Mutating a nanobody against a bacterial SpoIIAA-like protein

A phenylalanine on a helix is the landmark of this site on the target, a bacterial SpoIIAA-like protein. The site also offers other aromatic and aliphatic side chains, several histidines and a few charges.

Target sequence: MTDLKVIKTDWEPANRLIVTHISGDLDKEDVIRWEESLQAALDQVEDGGTFRIFVNLHGFTALNFDAHKHFRNIIPLTLAEYGWRVGYVAMFEEEASGLVLSSKRNIRCLAAAHCHQDETKIAKYESLYSSPNERFFTDPEMAEAWIRSIA

Starting nanobody: QVQLVESGGGLVQAGGSLRLSCAASGLTFSTNEMGWFRQAPGKEREFVAAINIDGSTNYADSVKGRFTISRDNSKNTQYLQMNSLKPEDTAVYYCAAYKTRYSSLYDPDIYWGQGTQVTVSS

Folding the sequences together gives this model.
């Protein structure tokens, strides 16, 4: 089945919000394009600024293990550059032990919402790895409403 | 229904060798990445070796140079040749298969076998 691929990242300066969205059946080259779109949006955040992020994975499937392995490192490594340690990185001992938090351009990530269609995994992630400023959703509209409501 | 069945475990003296086998049914070997994990008493399950669809291999540092993963697509079977065994290799060894398409959140979906005991005496 040919799925419409979505790879899109937008920066909303008024809301201090990065919305990044991938959907469809993605290979490693697609995942690399996603990583590039995320970096391009982060480059628009001013030095010393802050952001919240909505990671919308609703409808996303990695085509193979290599694509998935690259995909799963993007958010933890990227947000660590902005002082944010995702709660679920503890699930991956190697990645967790090598993760270095920094403050690239004095920019700080303040909150994250994650969205994906897998109800069982989302329930697990929300139960084990969520925090007051990091949550996991199956419904993209609920995820977006939540991340926009944070003070 | 996917089944992974390990065989070839047992008791061996330090310095010895064992060959583990894993036969798969309900999936085709050529479309799934395969591997081995192990779990010692009181420890978390750890990665040992993997063989990718293209035939390339990866190993944990603790087993590099001593263990070799291979496969036989015609028998839908993968193997772990374990040489120069040490008491610290004592564990239950699990066959693993990675799904071809991953709809997982950040962690992958893996099929597991029931495990085979390997005991290395000093």
């Amino acid at each position: 089945m040919t799925d419409l691929k979505v790879i899109k990242t937008d920066w909303e300066p008024a809301n201090r919000l990065i919305v990044t969205h991938i959907s469809g059946d993605l290979d490693k080259e697609d995942v690399i394009r996603w990583e590039e779109s995320l970096q391009a949006a982060l480059d628009q955040v001013e030095d010393g600024g802050t952001f919240r992020i909505f990671v919308n994975l609703h409808g996303f499937t990695a085509l193979n293990f290599d694509a998935h392995k690259h995909f799963r490192n993007i958010i933890p490594l990227t947000l660590a550059e902005y002082g944010w340690r995702v709660g679920y990185v503890a699930m991956f001992e190697e990645e967790a032990s090598g993760l270095v938090l920094s403050s690239k351009r004095n920019i700080r990530c303040l909150a994250a919402a994650h969205c994906h269609q897998d109800e069982t995994k989302i329930a697990k992630y929300e139960s084990l790895y969520s925090s007051p400023n990091e949550r996991f959703f199956t419904d993209p509209e609920m995820a977006e409403a939540w991340i926009r409501s944070i003070a | 229904q996917v089944q992974l069945v390990e065989s070839g475990g047992g008791l061996v003296q330090a310095g010895g060798s064992l060959r583990l086998s894993c036969a798969a049914s309900g999936l085709t070997f050529s479309t799934n990445e395969m591997g081995w994990f192990r779990q010692a008493p009181g420890k978390e399950r750890e990665f040992v070796a993997a063989i990718n669809i293209d035939g390339s291999t990866n190993y944990a540092d603790s087993v590099k140079g001593r263990f070799t993963i291979s496969r036989d697509n015609s028998k839908n079977t993968q193997y772990l040749q374990m040489n120069s065994l040490k008491p610290e290799d004592t564990a239950v060894y699990y066959c693993a298969a990675y799904k071809t398409r991953y709809s997982s959140l950040y962690d992958p979906d893996i099929y597991w076998g029931q495990g085979t005991q390997v005991t290395v005496s000093s």

Every structure and binding effect here comes from a computer model's assessment of the interface, and none is measured. Numbering is sequential along each chain and follows no antibody scheme.

That phenylalanine, target F65, initially meets binder E33 and Y98. The binder's CDR3 loop also lays L105, Y106 and D107 against target Y125 and its neighbours. Mutations are always in the binder, and each mutant is made from the running best and compared with it.

1. Q: What does S103Q/D109N, in CDR3, do? A: It is predicted to leave binding about the same, so the starting design stays. Position 103 gives up a faint touch on target F60 and T61, and neutral N109 loses the salt bridge to target K121. That bridge appears dispensable here.

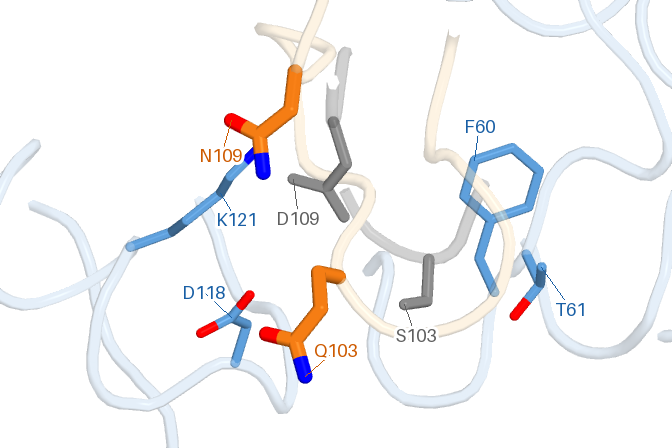
S103Q/D109N with target F60, T61, D118 and K121, showing old side chains in gray, new ones in orange and target residues in blue. Each close-up shows one of several predicted models, with close polar atoms joined by dashes; the discussion ignores those that don't recur across predictions.

2. Q: How does S104Y/D107N, also in CDR3, fare? A: This pair is predicted to diminish binding and is dropped. Binder D107 had a salt bridge to target K121 and hydrogen bonds to target Y125, while S104 only grazed the surface. The mutant cannot be placed reliably, so lost charge and added bulk are both possible causes.

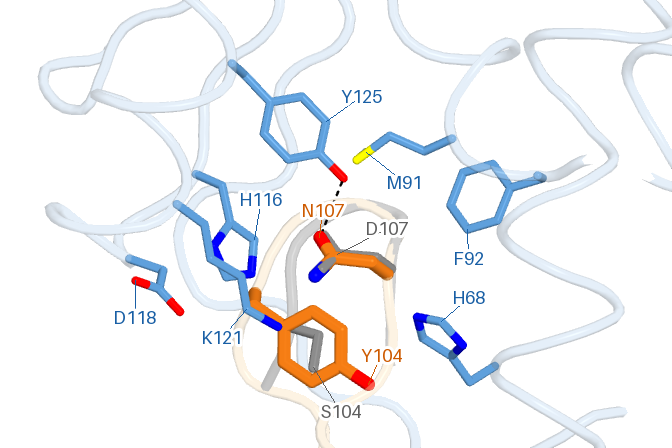
S104Y/D107N near target H68, H116, K121 and Y125.

3. Q: What follows from L105K/Y106L, in the middle of CDR3? A: Binding is predicted to diminish, and the starting design remains. Binder L105 had rested on target I122 and Y125, while Y106 lay among target L57, F71 and Y88 and hydrogen-bonded to target H114. The new arrangement is uncertain, but a charge and a lost ring plausibly suit this largely nonpolar patch poorly.

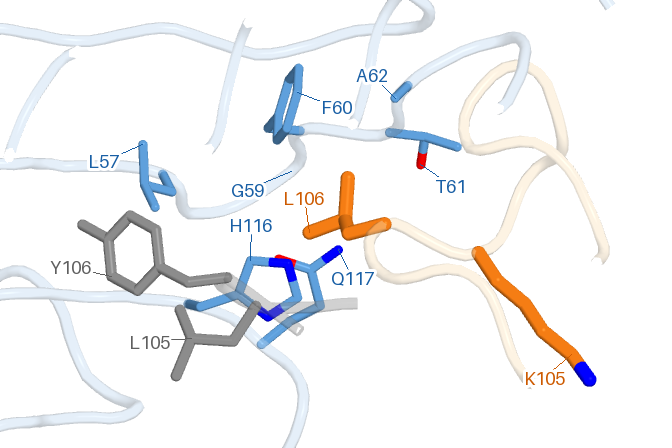
L105K/Y106L laid onto the earlier design's pose, with target L57, F60, T61 and H116.

4. Q: What is the effect of Y98I/L105F in CDR3? A: It is predicted to boost binding and becomes the running best. Binder I98 still meets target F65. F105 keeps the leucine's contacts and adds target L57 and F136, while binder P108 gains target F65. The ring may fill the patch more fully, although neither mutation is tested alone.

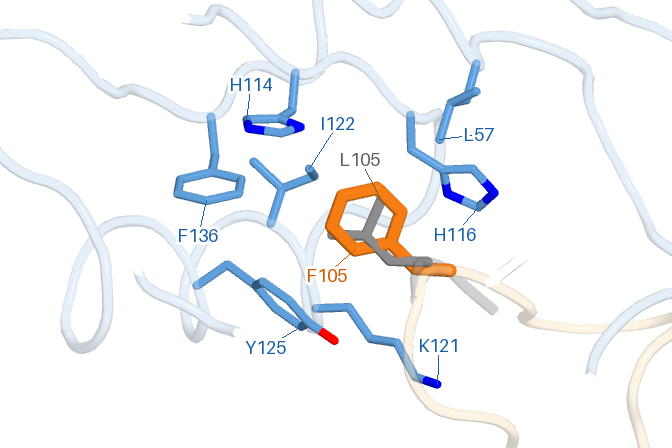
L105F among target L57, H116, I122, Y125 and F136.

5. Q: What about N58H in CDR2 with R101W in CDR3? A: N58H/R101W is predicted to diminish binding and is set aside. Position 58 still lies against target D66. Binder R101 had leaned on target L63, whereas tryptophan only brushes target T61, and binder P108 loses target F65. The reduced packing may explain the decline.

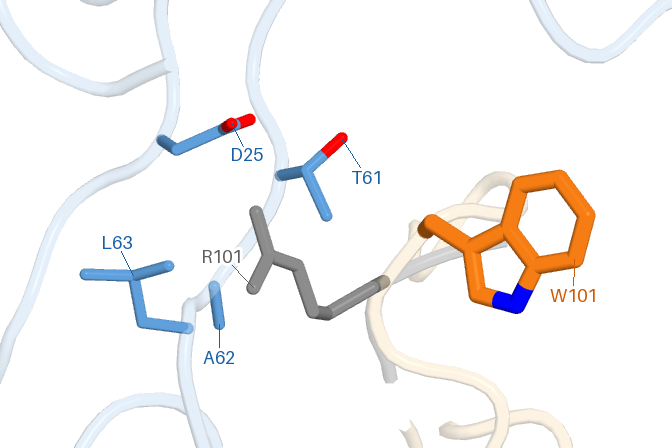
R101W beside target D25, T61, A62 and L63.

6. Q: How does T31D/N52D, in CDR1 and CDR2, compare? A: The two aspartates are predicted to boost binding and are carried forward. Before and after, position 31 has no stable partner and position 52 just grazes target N64. Binder N58 gains a hydrogen bond to target K69, but the mutated residues' own contacts do not explain the gain.

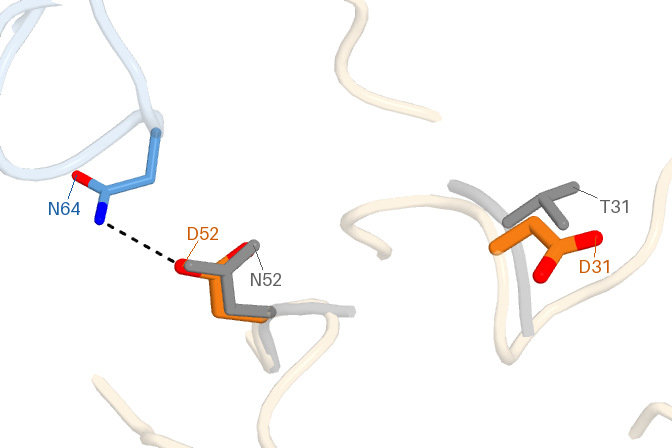
T31D/N52D with target N64.

7. Q: What happens with D52K/S103A, spanning CDR2 and CDR3? A: Binding is predicted to diminish sharply, so neither is kept. Alanine lacks the hydroxyl with which binder S103 had hydrogen-bonded to target D118, and lysine reverses the charge near target N64. Either could matter, and no dependable structure emerges to separate them.

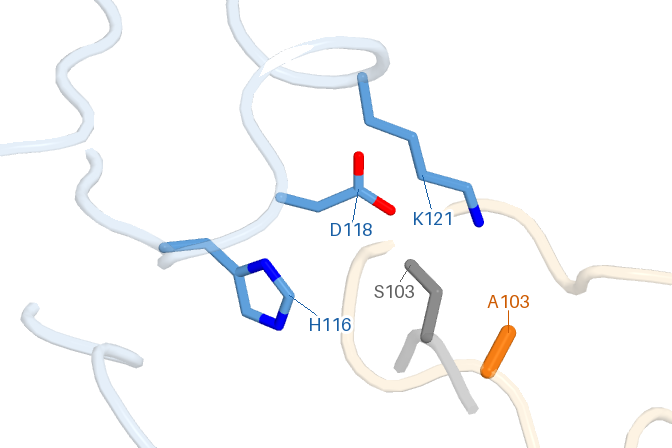
S103A near target H116, D118 and K121.

8. Q: What does S104D/F105N do in CDR3? A: It is predicted to diminish binding greatly and is discarded. Binder S104 had touched target T61, and F105 had covered target L57, I122, Y125 and F136. The mutant's placement is unresolved. A small amide probably replaces the ring poorly, and the added charge may also cost something.

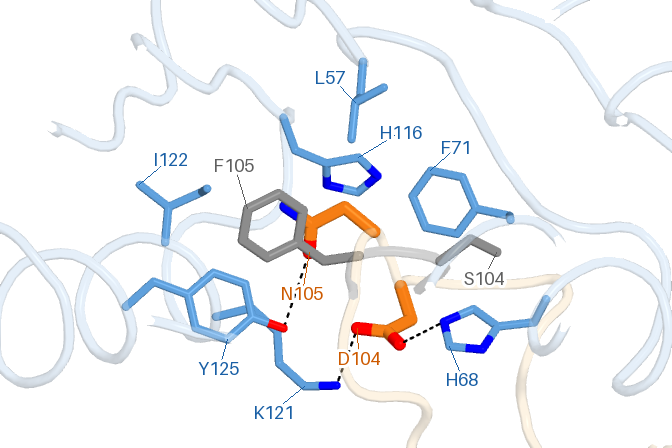
S104D/F105N with target L57, H116, I122 and Y125.

9. Q: How does the CDR3 pair T100P/S104A turn out? A: This mutant is predicted to diminish binding steeply and is not kept. Binder T100 had hydrogen-bonded to the backbone of target A62 and nestled against target N64, F65 and H68. Proline holds none of these, and binder N58 loses target D66 and K69. A104 still meets target T61, so suspicion falls on the proline, without proof.

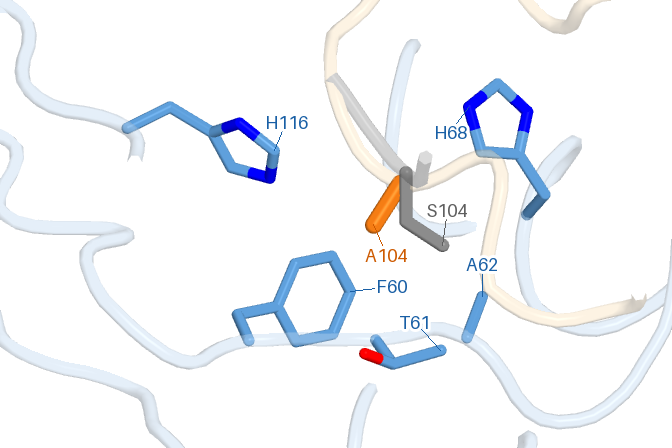
S104A beside target F60, T61, A62, H68 and H116.

10. Q: What comes of T100Q/P108E, both in CDR3? A: Predicted binding diminishes markedly, leaving the running best in place. Binder Q100 trades the threonine's contacts for a hydrogen bond to the backbone of target L63. E108 hydrogen-bonds to target H68 but leaves target F65, and binder N58 again loses its partners. The new polar bonds seemingly cannot repay the lost packing.

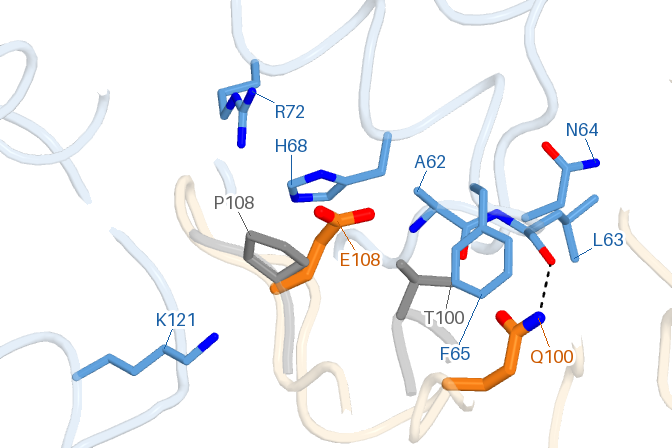
T100Q/P108E with target A62, L63, N64, F65 and H68.

11. Q: Where does F105Y/P108V, in the same loop, lead? A: It is predicted to boost binding greatly and becomes the running best. Binder Y105 retains the ring's packing except with target F136, and V108 meets target F65 and H68 as proline did. Binder S103 gains a backbone hydrogen bond to target K121, and binder D109 no longer sits close to the like-charged target D118. Replacing proline may let the loop settle better, but the credit belongs to the pair.

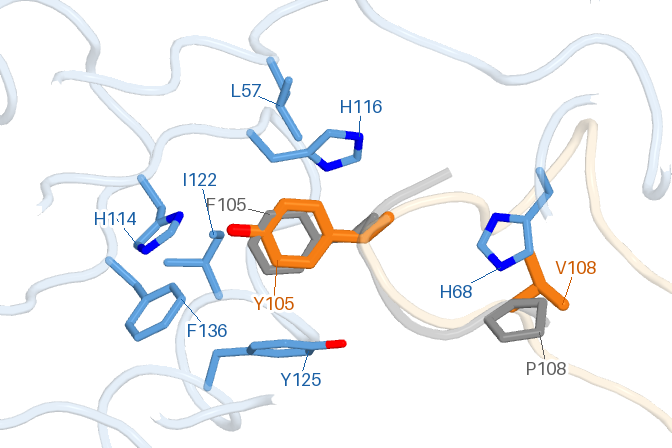
F105Y/P108V among target L57, H68, H116, I122, Y125 and F136.

12. Q: What is the result of Y106R/D109S in CDR3? A: The pair is predicted to diminish binding severely and is dropped. The nanobody docks differently: R106 leaves the tyrosine's place among target L57, F71, Y88 and H114 for a salt bridge to target E35 and a hydrogen bond to target H70. Binder S109 loses target K121. Since mutant 1 tolerates losing that bridge, the missing ring is the likelier cause.

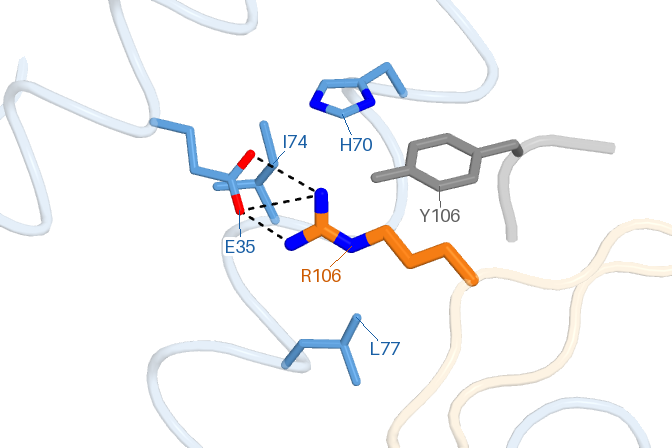
Y106R with target E35, H70, I74 and L77, the earlier binder laid onto the mutant's pose.

13. Q: How does N58A/S104A, in CDR2 and CDR3, fare? A: Predicted binding is essentially unchanged, and the running best stays. Position 58 loses hydrogen bonds to target D66 and K69, and position 104 loses those to target A62 and H116. New contacts may compensate, as binder D52 settles against target N64 and binder Y105 reaches target H68 and F136.

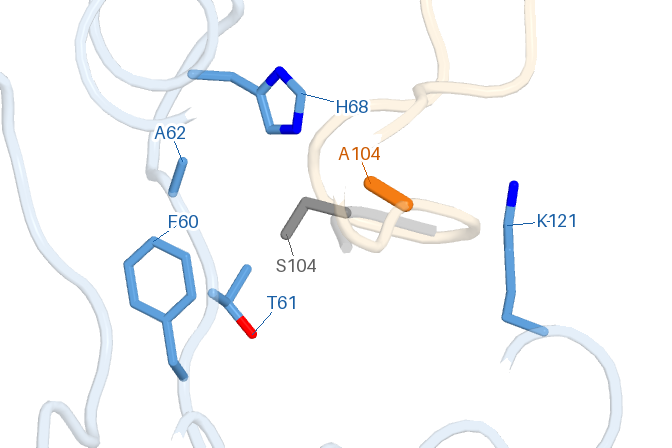
S104A near target F60, T61, A62, H68 and K121.

14. Q: What about S104A/Y105N in CDR3? A: It is predicted to diminish binding and is left behind. Binder A104 keeps a backbone hydrogen bond to target H116. N105 hydrogen-bonds to target H68 and H116 but gives up packing against target L57, K121 and I122. Because mutant 13 tolerates S104A, losing the ring is the more probable reason.

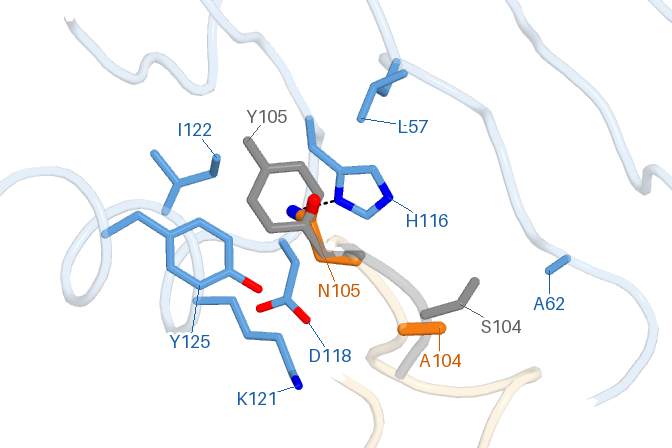
S104A/Y105N with target L57, A62, H116, I122 and Y125.

15. Q: What does the CDR3 pair Y105V/D109K bring? A: Binding is predicted to diminish strongly, so it is not adopted. No trustworthy placement is found. Valine may be too short to span target L57, I122 and Y125 as tyrosine did, and lysine puts a like charge where binder D109 had paired with target K121.

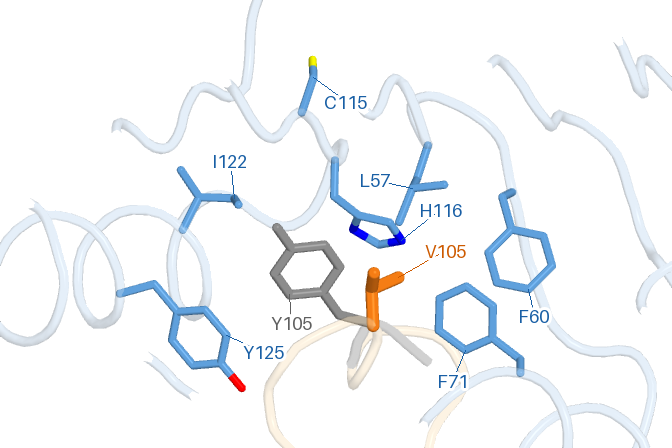
Y105V among target L57, H116, I122 and Y125.

16. Q: How does R101Q/S103T, in CDR3, compare? A: These mutations are predicted to diminish binding substantially and are not kept. Binder Q101 loses the arginine's packing and hydrogen bond with target L63, and T103 loses the backbone hydrogen bond to target K121. Binder N58 also loses its bond to target K69, suggesting that the disturbance spreads beyond the loop.

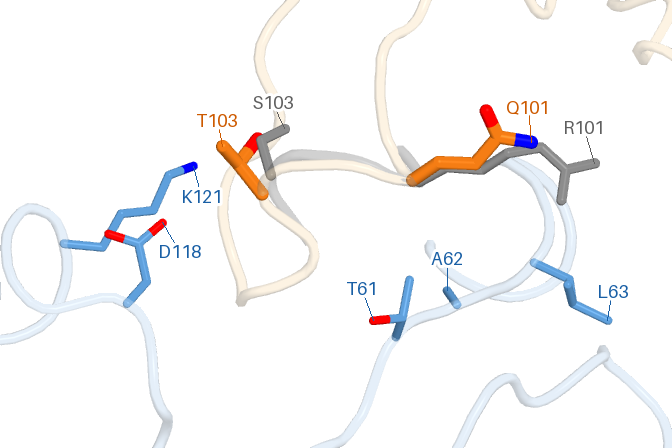
R101Q/S103T beside target T61, A62, L63, D118 and K121.

The overall best is mutant 11, which carries T31D/N52D/Y98I/L105Y/P108V relative to the start. Together these are predicted to boost binding greatly, and the interface is modelled with confidence.

Final nanobody: QVQLVESGGGLVQAGGSLRLSCAASGLTFSDNEMGWFRQAPGKEREFVAAIDIDGSTNYADSVKGRFTISRDNSKNTQYLQMNSLKPEDTAVYYCAAIKTRYSSYYDVDIYWGQGTQVTVSS

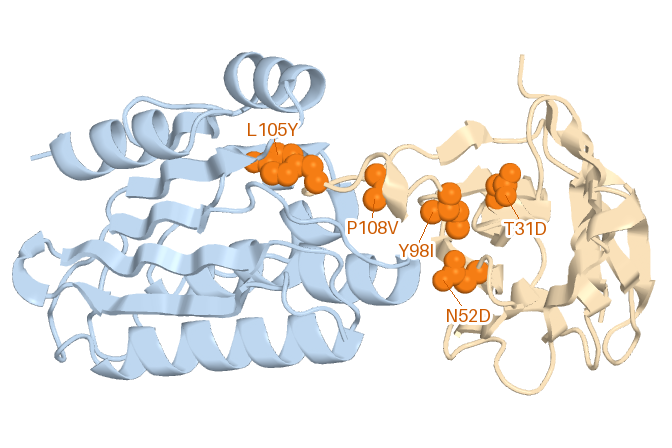
The whole final complex, with the target in pale blue, the binder in pale orange and side chains that differ from the start as orange spheres.

The predictions favor an interface carried by CDR3. They prefer aromatic rings at binder positions 105 and 106, against the patch around target L57 and Y125, with binder D107 pairing with target K121. Around target F65, the favored design places compact binder side chains, I98, T100 and V108, supported by binder E33, F37 and F47. It keeps binder R101 against target L63 and has aspartates at binder positions 31 and 52, whose role is unexplained.

Mutants with small or charged residues at binder position 105, no ring at 106, replacements for T100 or R101, glutamate at 108, or lysine at 52 or 109 all have weaker predicted binding. The side-chain bonds of binder N58, S104 and D109 look more negotiable. Because the mutations come in pairs, each preference for a single position remains an inference.